User: What surface of the target does this binder cover? The target is coenzyme PQQ synthesis protein D (PqqD) from Gloeobacter kilaueensis, and the design is a 90-residue minibinder.

Target: MNIAKMSSSEGPAFTIAADVLYRQVGDEAILLHASTGNYYALNETAIYLWEGLCSGQPQAGVERVLAEYEVEPEQLERDLQAMLCELTARGILVPRS

Starting binder: SNNTYRKGDEKQKVEFAPLAVPDIPEGRRLKREFKRTYAEYQEAVAKLRPGDKETERKIERLLEELMDILSQALRVFSRERAKERARRNQ

Here is the predicted structure of the unmutated complex.
């Protein structure tokens, strides 16, 4: 399974924009979209979700959060969907047809 | 009652947020260094041919430099955010 198939059924696939740079330092991370010059900060839970997306296994990121944090799985899934929407709107994730 | 994730006494939620690298000499230097280094990286990638080990090593060095610049940018942001919080408490 890869990041291009990030749905529960037959939804659209995504890929990470080629000019995205990412670096983790401790429990924080920075993401740079080089073509826009826009920087972003990620906290630990966002890092787990992002790394799952990069590995093509978004549910692995969800499982990492659930292993360390008390949160309703449905709430975490909604937060993942919100993050996907924002990443797409900012051009960091690019849908594949 | 809120969408807070709990880990012991700590509370967190998924945070993915825009980051403005501070407009101070260190931040301006990092922006310049990134721009220059990224241009060199793009040029090296465009020139790369199979078996060109010199260019491959250059690409690896440039990537390491880019990652170090990102690490420095994150540290600058974290430091300046901490200063801002301290000012608000005064």
């Amino acid at each position: 399974m890869n990041i291009a198939k990030m749905s529960s059924s037959e939804g659209p696939a995504f890929t990470i924009a080629a000019d995205v740079l990412y670096r983790q330092v401790g429990d924080e991370a920075i993401l740079l979209h080089a073509s826009t010059g826009n920087y972003y900060a990620l906290n630990e839970t966002a890092i787990y979700l992002w790394e799952g997306l990069c590995s093509g296994q978004p549910q692995a990121g969800v499982e990492r959060v659930l292993a360390e944090y008390e949160v309703e799985p449905e709430q975490l899934e909604r937060d993942l969907q919100a993050m996907l929407c924002e990443l797409t709107a900012r051009g960091i994730l690019v849908p594949r047809s | 009652s809120n969408n807070t994730y709990r880990k012991g006494d700590e509370k967190q939620k998924v945070e993915f947020a825009p980051l403005a690298v501070p407009d101070i000499p260190e931040g301006r230097r990092l922006k310049r260094e990134f721009k220059r280094t990224y241009a060199e990286y793009q040029e090296a990638v465009a020139k790369l041919r199979p078996g060109d080990k010199e260019t491959e090593r250059k690409i690896e060095r440039l990537l390491e430099e880019l990652m170090d610049i990102l690490s420095q940018a994150l540290r600058v942001f974290s430091r300046e955010r901490a200063k801002e919080r301290a000012r608000r408490n005064q």

Advisor: The binder's extended N-terminal segment runs across the target's helices and pairs with the strand around target Tyr39 and Ala41. Its own helices cover the target's sheet near Leu21, Ile30 and Leu32. All structures here are modeled, so every effect on binding is a prediction.

User: Is it true that mutating binder asparagine 3 to glutamine, glutamate 15 to aspartate and phenylalanine 16 to tyrosine would leave binding unaffected?

Advisor: Yes, predicted binding is essentially unaffected. Binder positions 3 and 15 keep their contacts with target Gln75 and Asn43. Tyr16 gives up packing on target Tyr40, Leu87 and Ile92 but hydrogen-bonds to the Met83 backbone, possibly an even trade. The starting design remains the current lead.

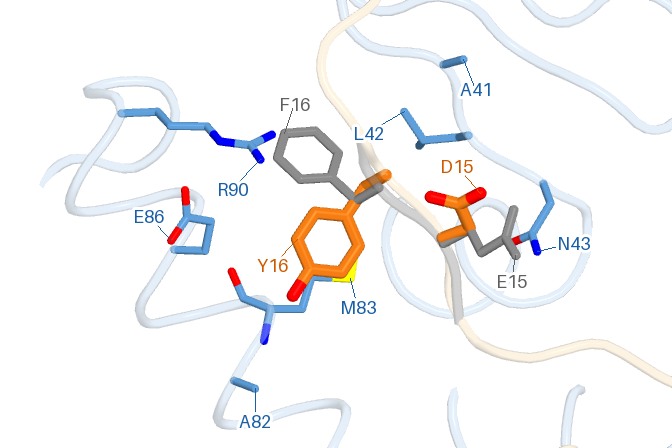
Phenylalanine 16 to tyrosine and glutamate 15 to aspartate near target Asn43, Met83 and Glu86, with old side chains gray, new ones orange and target residues blue. Only one of the repeated predictions is pictured each time, with dashes for its possible hydrogen bonds; the discussion ignores those that don't recur across predictions.

User: Does the threonine 4 to isoleucine mutant retain less affinity than the current lead?

Advisor: No, it is predicted to retain about the same. Either side chain only grazes target Glu70, so the extra hydrophobic surface probably has nothing to cover.

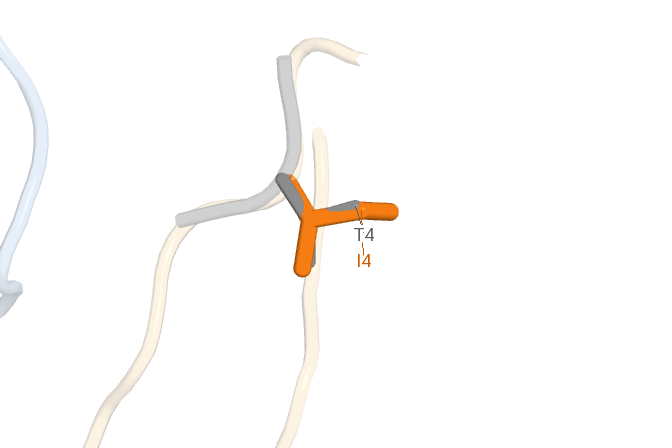
Threonine 4 to isoleucine, with no target residue close enough to draw.

User: Predict the direction in which alanine 73 to methionine shifts affinity.

Advisor: Upward; predicted affinity rises. On the binder's second helix, Ala73 hardly reaches target Ile30 and Tyr39, whereas Met73 packs against Tyr39. Its long, flexible, nonpolar side chain plausibly fills space beside the ring. This mutant becomes the current lead.

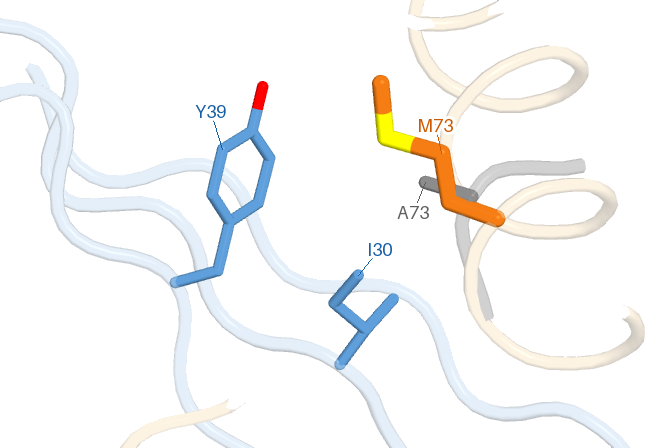
Alanine 73 to methionine beside target Ile30 and Tyr39.

User: Imagine a binder differing from the current lead only by asparagine 3 to leucine. How would its affinity compare?

Advisor: It is expected to be comparable. Asn3 rests against target Gln75, while Leu3 merely brushes it, suggesting that this contact contributes little.

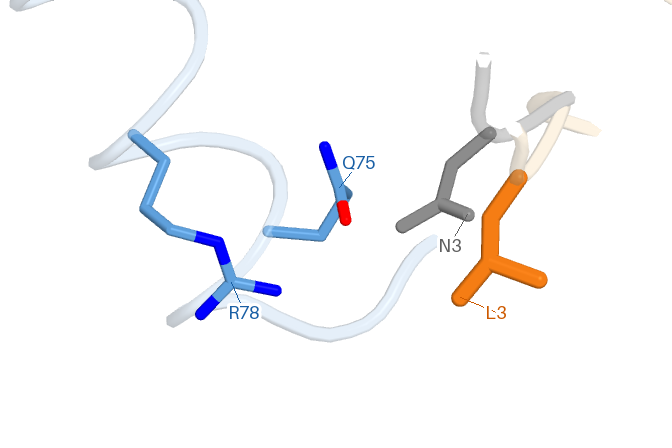
Asparagine 3 to leucine near target Gln75 and Arg78.

User: Does tyrosine 5 to asparagine make this a better binder?

Advisor: No, a worse one in the prediction. Binder Tyr5 lies against target Val65, Val71 and Leu76 and hydrogen-bonds to Asp79. Asn5 loses all this and only skims Glu70, and binder Arg6 loses its salt bridge to that glutamate. A short amide probably cannot replace a ring that covers nonpolar surface while holding out a hydroxyl.

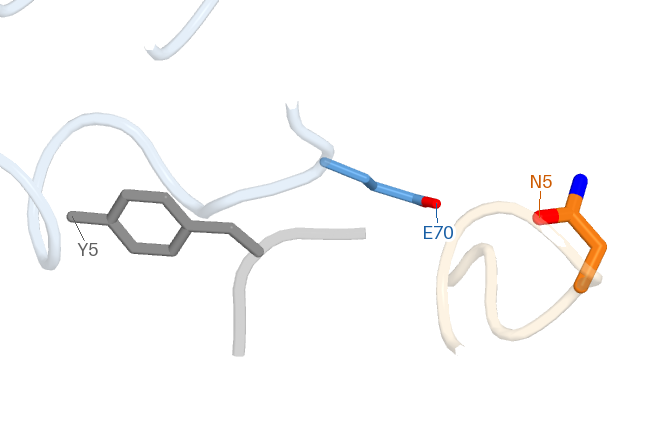
Tyrosine 5 to asparagine near target Glu70, with the old binder overlaid on the new pose.

User: Classify glutamate 15 to tyrosine as affinity-enhancing, affinity-reducing or neutral.

Advisor: Affinity-reducing, according to the model. Binder Tyr15 keeps the backbone hydrogen bonds to target Asn43 and adds packing on Ala41, so the contacts don't explain the drop.

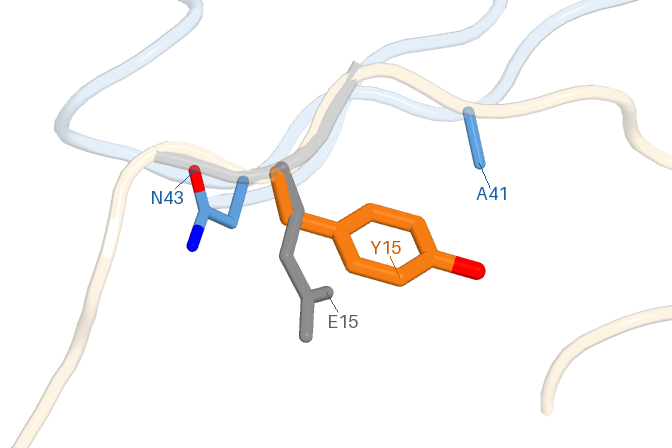
Glutamate 15 to tyrosine beside target Ala41 and Asn43.

User: Would lysine 13 to valine, glutamate 15 to glutamine and arginine 75 to glutamine together leave binding unaffected?

Advisor: Yes, computed binding hardly moves. Binder positions 13 and 15 still hydrogen-bond to target Asn43 through their backbones, which may explain the tolerance. Position 75 stays at the fringe of target Val25.

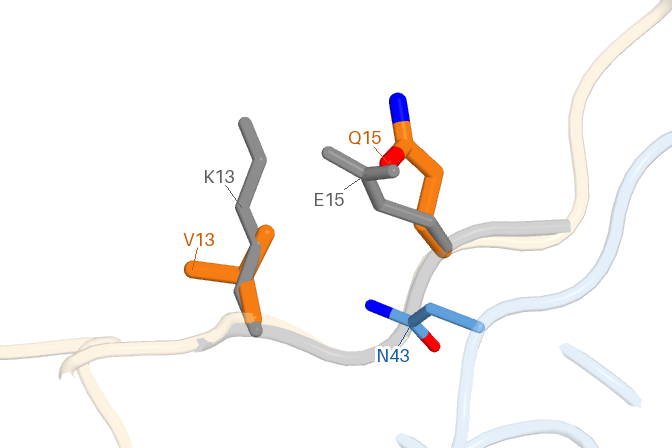
Glutamate 15 to glutamine and lysine 13 to valine near target Asn43.

User: Does a mutant with glutamine 12 to histidine, valine 14 to leucine and phenylalanine 16 to tryptophan retain less affinity than the current lead?

Advisor: Yes, far less is predicted. Binder His12 lacks the hydrogen bonds Gln12 makes to target Thr45 and Tyr69. Leu14 adds contact with target Thr45 and Asp79, while Trp16 loses Ile92. Lost hydrogen bonds or crowding by larger side chains could be responsible, but no single mutation can be blamed.

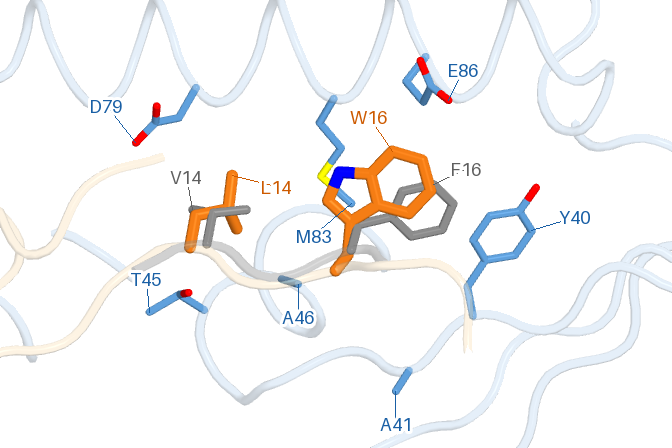
Phenylalanine 16 to tryptophan and valine 14 to leucine among target Tyr40, Thr45, Ala46, Asp79 and Met83.

User: Which way do lysine 13 to proline, leucine 19 to methionine and lysine 47 to alanine shift affinity?

Advisor: Upward, by prediction. Binder Pro13 keeps the backbone hydrogen bond to target Asn43, and the backbones of residues 12 to 14 gain bonds to target Thr45. Met19 covers target Ile30 and Tyr39 through Ala41 as leucine does, and position 47 has no lasting target contact either way. Proline may stiffen the loop in a useful shape, though its share can't be isolated. All three mutations enter the current lead.

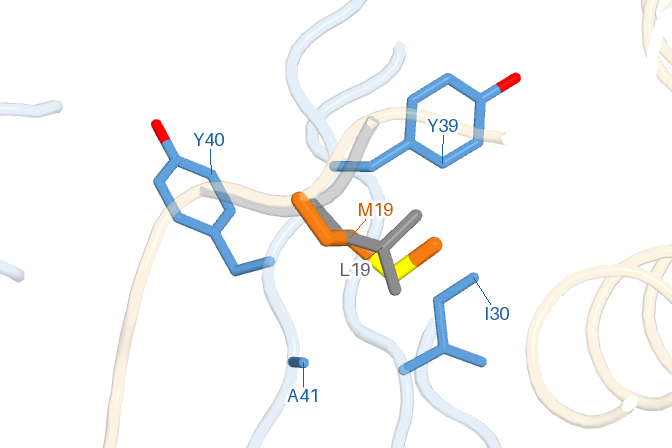
Leucine 19 to methionine against target Ile30, Tyr39, Tyr40 and Ala41.

User: Imagine the current lead with tyrosine 5 to isoleucine, valine 14 to glutamine and alanine 17 to methionine. How would its affinity compare?

Advisor: Modeled affinity is lower. Binder Ile5 holds none of tyrosine's contacts, Gln14 loses packing on target Asp79, and Met17 adds packing on target Ala41. Losing Tyr5 is a plausible cause, given the asparagine result, but the other mutations may contribute.

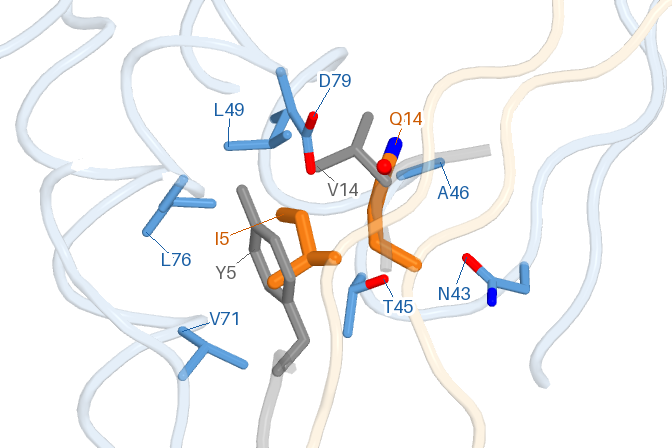
Tyrosine 5 to isoleucine and valine 14 to glutamine near target Thr45, Leu49, Leu76 and Asp79, with the old binder overlaid on the new pose.

User: Does tyrosine 38 to phenylalanine make this a better binder?

Advisor: Yes, it is predicted to. On the binder's first helix, Tyr38 touches target Leu21 and Ala34, while Phe38 sits against the turn at Ala34, Thr36 and Gly37. Binder Phe16 and Pro18 also gain packing on target Arg90, although Phe34 and Leu70 leave target Leu21. Removing the hydroxyl may let the binder settle into a better fit. This mutant is now the current lead.

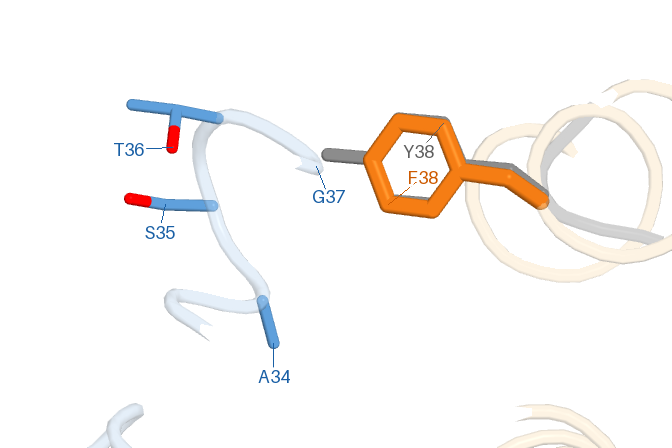
Tyrosine 38 to phenylalanine beside target Ala34 through Gly37, with the old binder overlaid on the new pose.

User: Is phenylalanine 16 to threonine affinity-enhancing, affinity-reducing or neutral?

Advisor: Neutral in the prediction. Binder Thr16 keeps target Leu42 and Met83 and gains a backbone hydrogen bond to Arg90, but abandons much of the ring's hydrophobic patch, including Tyr40, Leu87 and Ile92. The contacts don't readily explain why that costs so little.

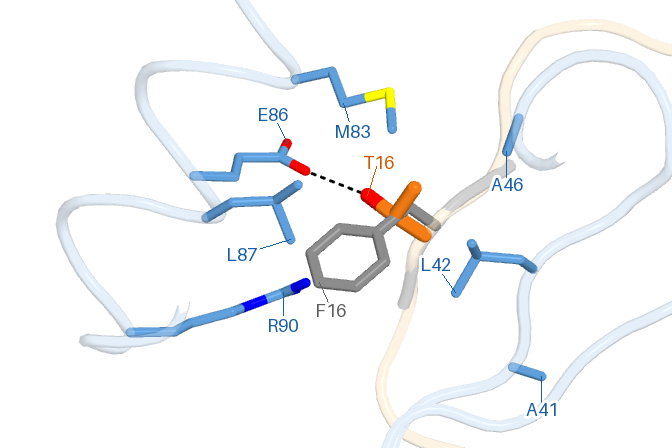
Phenylalanine 16 to threonine near target Leu42, Met83, Leu87 and Arg90.

User: Is it true that threonine 4 to serine, threonine 55 to isoleucine and leucine 70 to isoleucine would leave binding unaffected?

Advisor: Yes, little change is expected. Binder position 4 remains peripheral, and 55 has no stable target contact. Ile70 covers target Ile30, Leu32 and Tyr39 just as leucine does, so either nonpolar shape seems to fit.

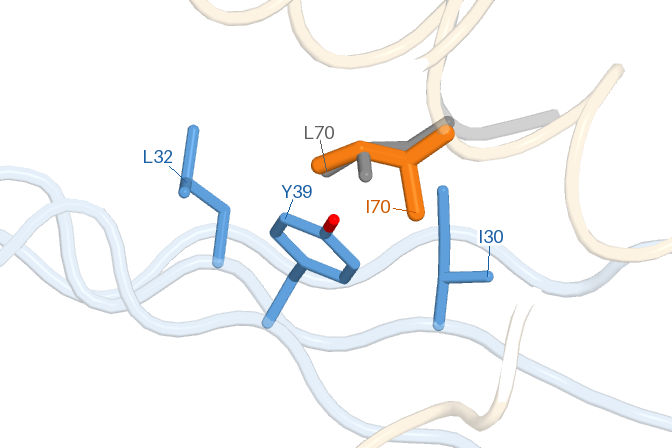
Leucine 70 to isoleucine against target Ile30, Leu32 and Tyr39.

User: Does glutamate 15 to glutamine, on its own, leave less affinity than the current lead has?

Advisor: No, computed affinity is about the same. Binder Gln15 preserves the packing and backbone bonds with target Asn43, so the negative charge appears dispensable.

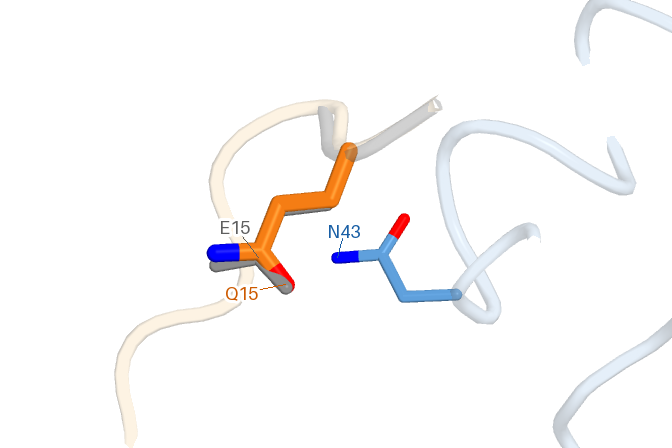
Glutamate 15 to glutamine beside target Asn43.

User: Predict how arginine 81 to asparagine shifts affinity.

Advisor: In neither direction; predicted affinity holds steady. Binder Arg81 forms a salt bridge with target Glu28 that Asn81 cannot make. Water may compete for these charges, leaving the pair worth little.

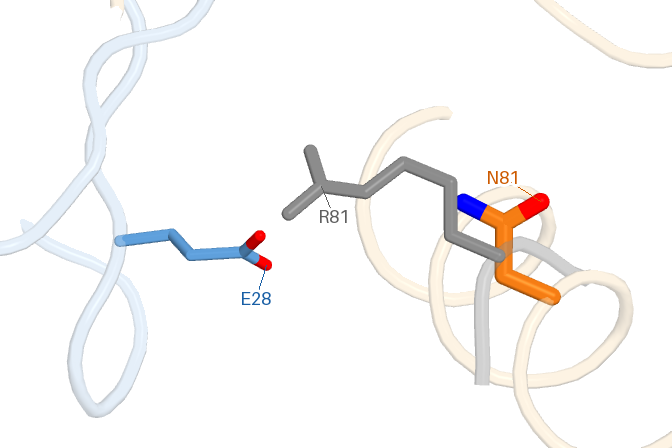
Arginine 81 to asparagine near target Glu28.

User: Imagine the current lead with lysine 31 to arginine, phenylalanine 34 to methionine and serine 71 to aspartate. How would it compare?

Advisor: Its predicted affinity is lower. Binder position 31 still only grazes target Tyr39. Met34 keeps target Leu32 but loses the ring's packing on Tyr39, while Asp71 gains a salt bridge with target Arg23. Binder Phe16 and Pro18 also slip off target Arg90. The lost packing may outweigh the new charge pair, though the mutations' effects can't be separated.

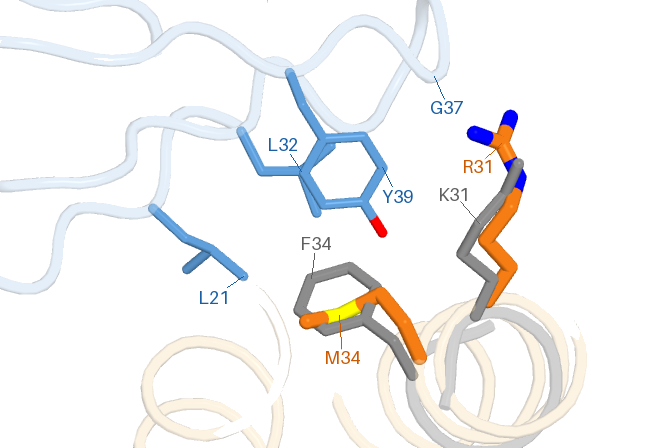
Phenylalanine 34 to methionine and lysine 31 to arginine near target Leu21, Leu32 and Tyr39, with the old binder overlaid on the new pose.

User: Which design is best overall, and what does this target want from a binder?

Advisor: The best carries lysine 13 to proline, leucine 19 to methionine, tyrosine 38 to phenylalanine, lysine 47 to alanine and alanine 73 to methionine. It is predicted to bind far better than the starting design, with a confidently modeled interface.

Final binder: SNNTYRKGDEKQPVEFAPMAVPDIPEGRRLKREFKRTFAEYQEAVAALRPGDKETERKIERLLEELMDILSQMLRVFSRERAKERARRNQ

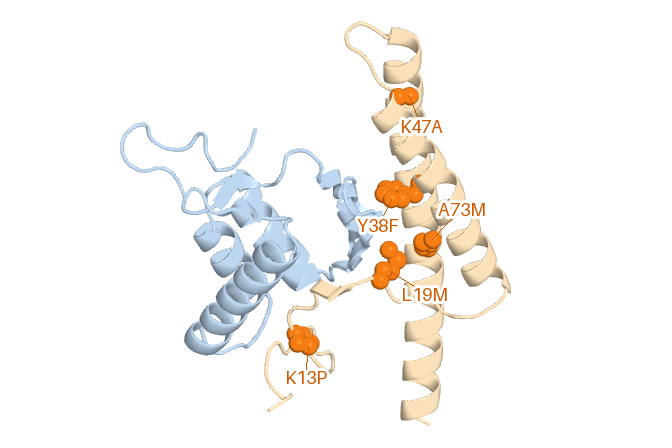
The final complex, with the target pale blue, the binder pale orange and side chains that differ from the start as orange spheres.

The predictions favor tyrosine at binder position 5, covering target Val65, Val71 and Leu76 and hydrogen-bonding to Asp79. They favor a segment from 12 to 19 whose backbone bonds to target Thr45, Asn43, Ala41 and Tyr39, with Gln12, Pro13, Val14 and Met19 as the best-performing combination. On the binder's helices they favor nonpolar side chains: methionine at 73 against target Tyr39, phenylalanine at 38 against the target's turn, leucine or isoleucine at 70 and, less certainly, phenylalanine at 34.

Binder positions 3, 4 and 81 tolerate the changes tried, and 16 accepts tyrosine or threonine despite phenylalanine's broad contacts. The predictions argue against replacing Tyr5 with a smaller side chain, putting tyrosine at 15, enlarging 12, 14 and 16 together, or counting on an added salt bridge to make up for lost packing.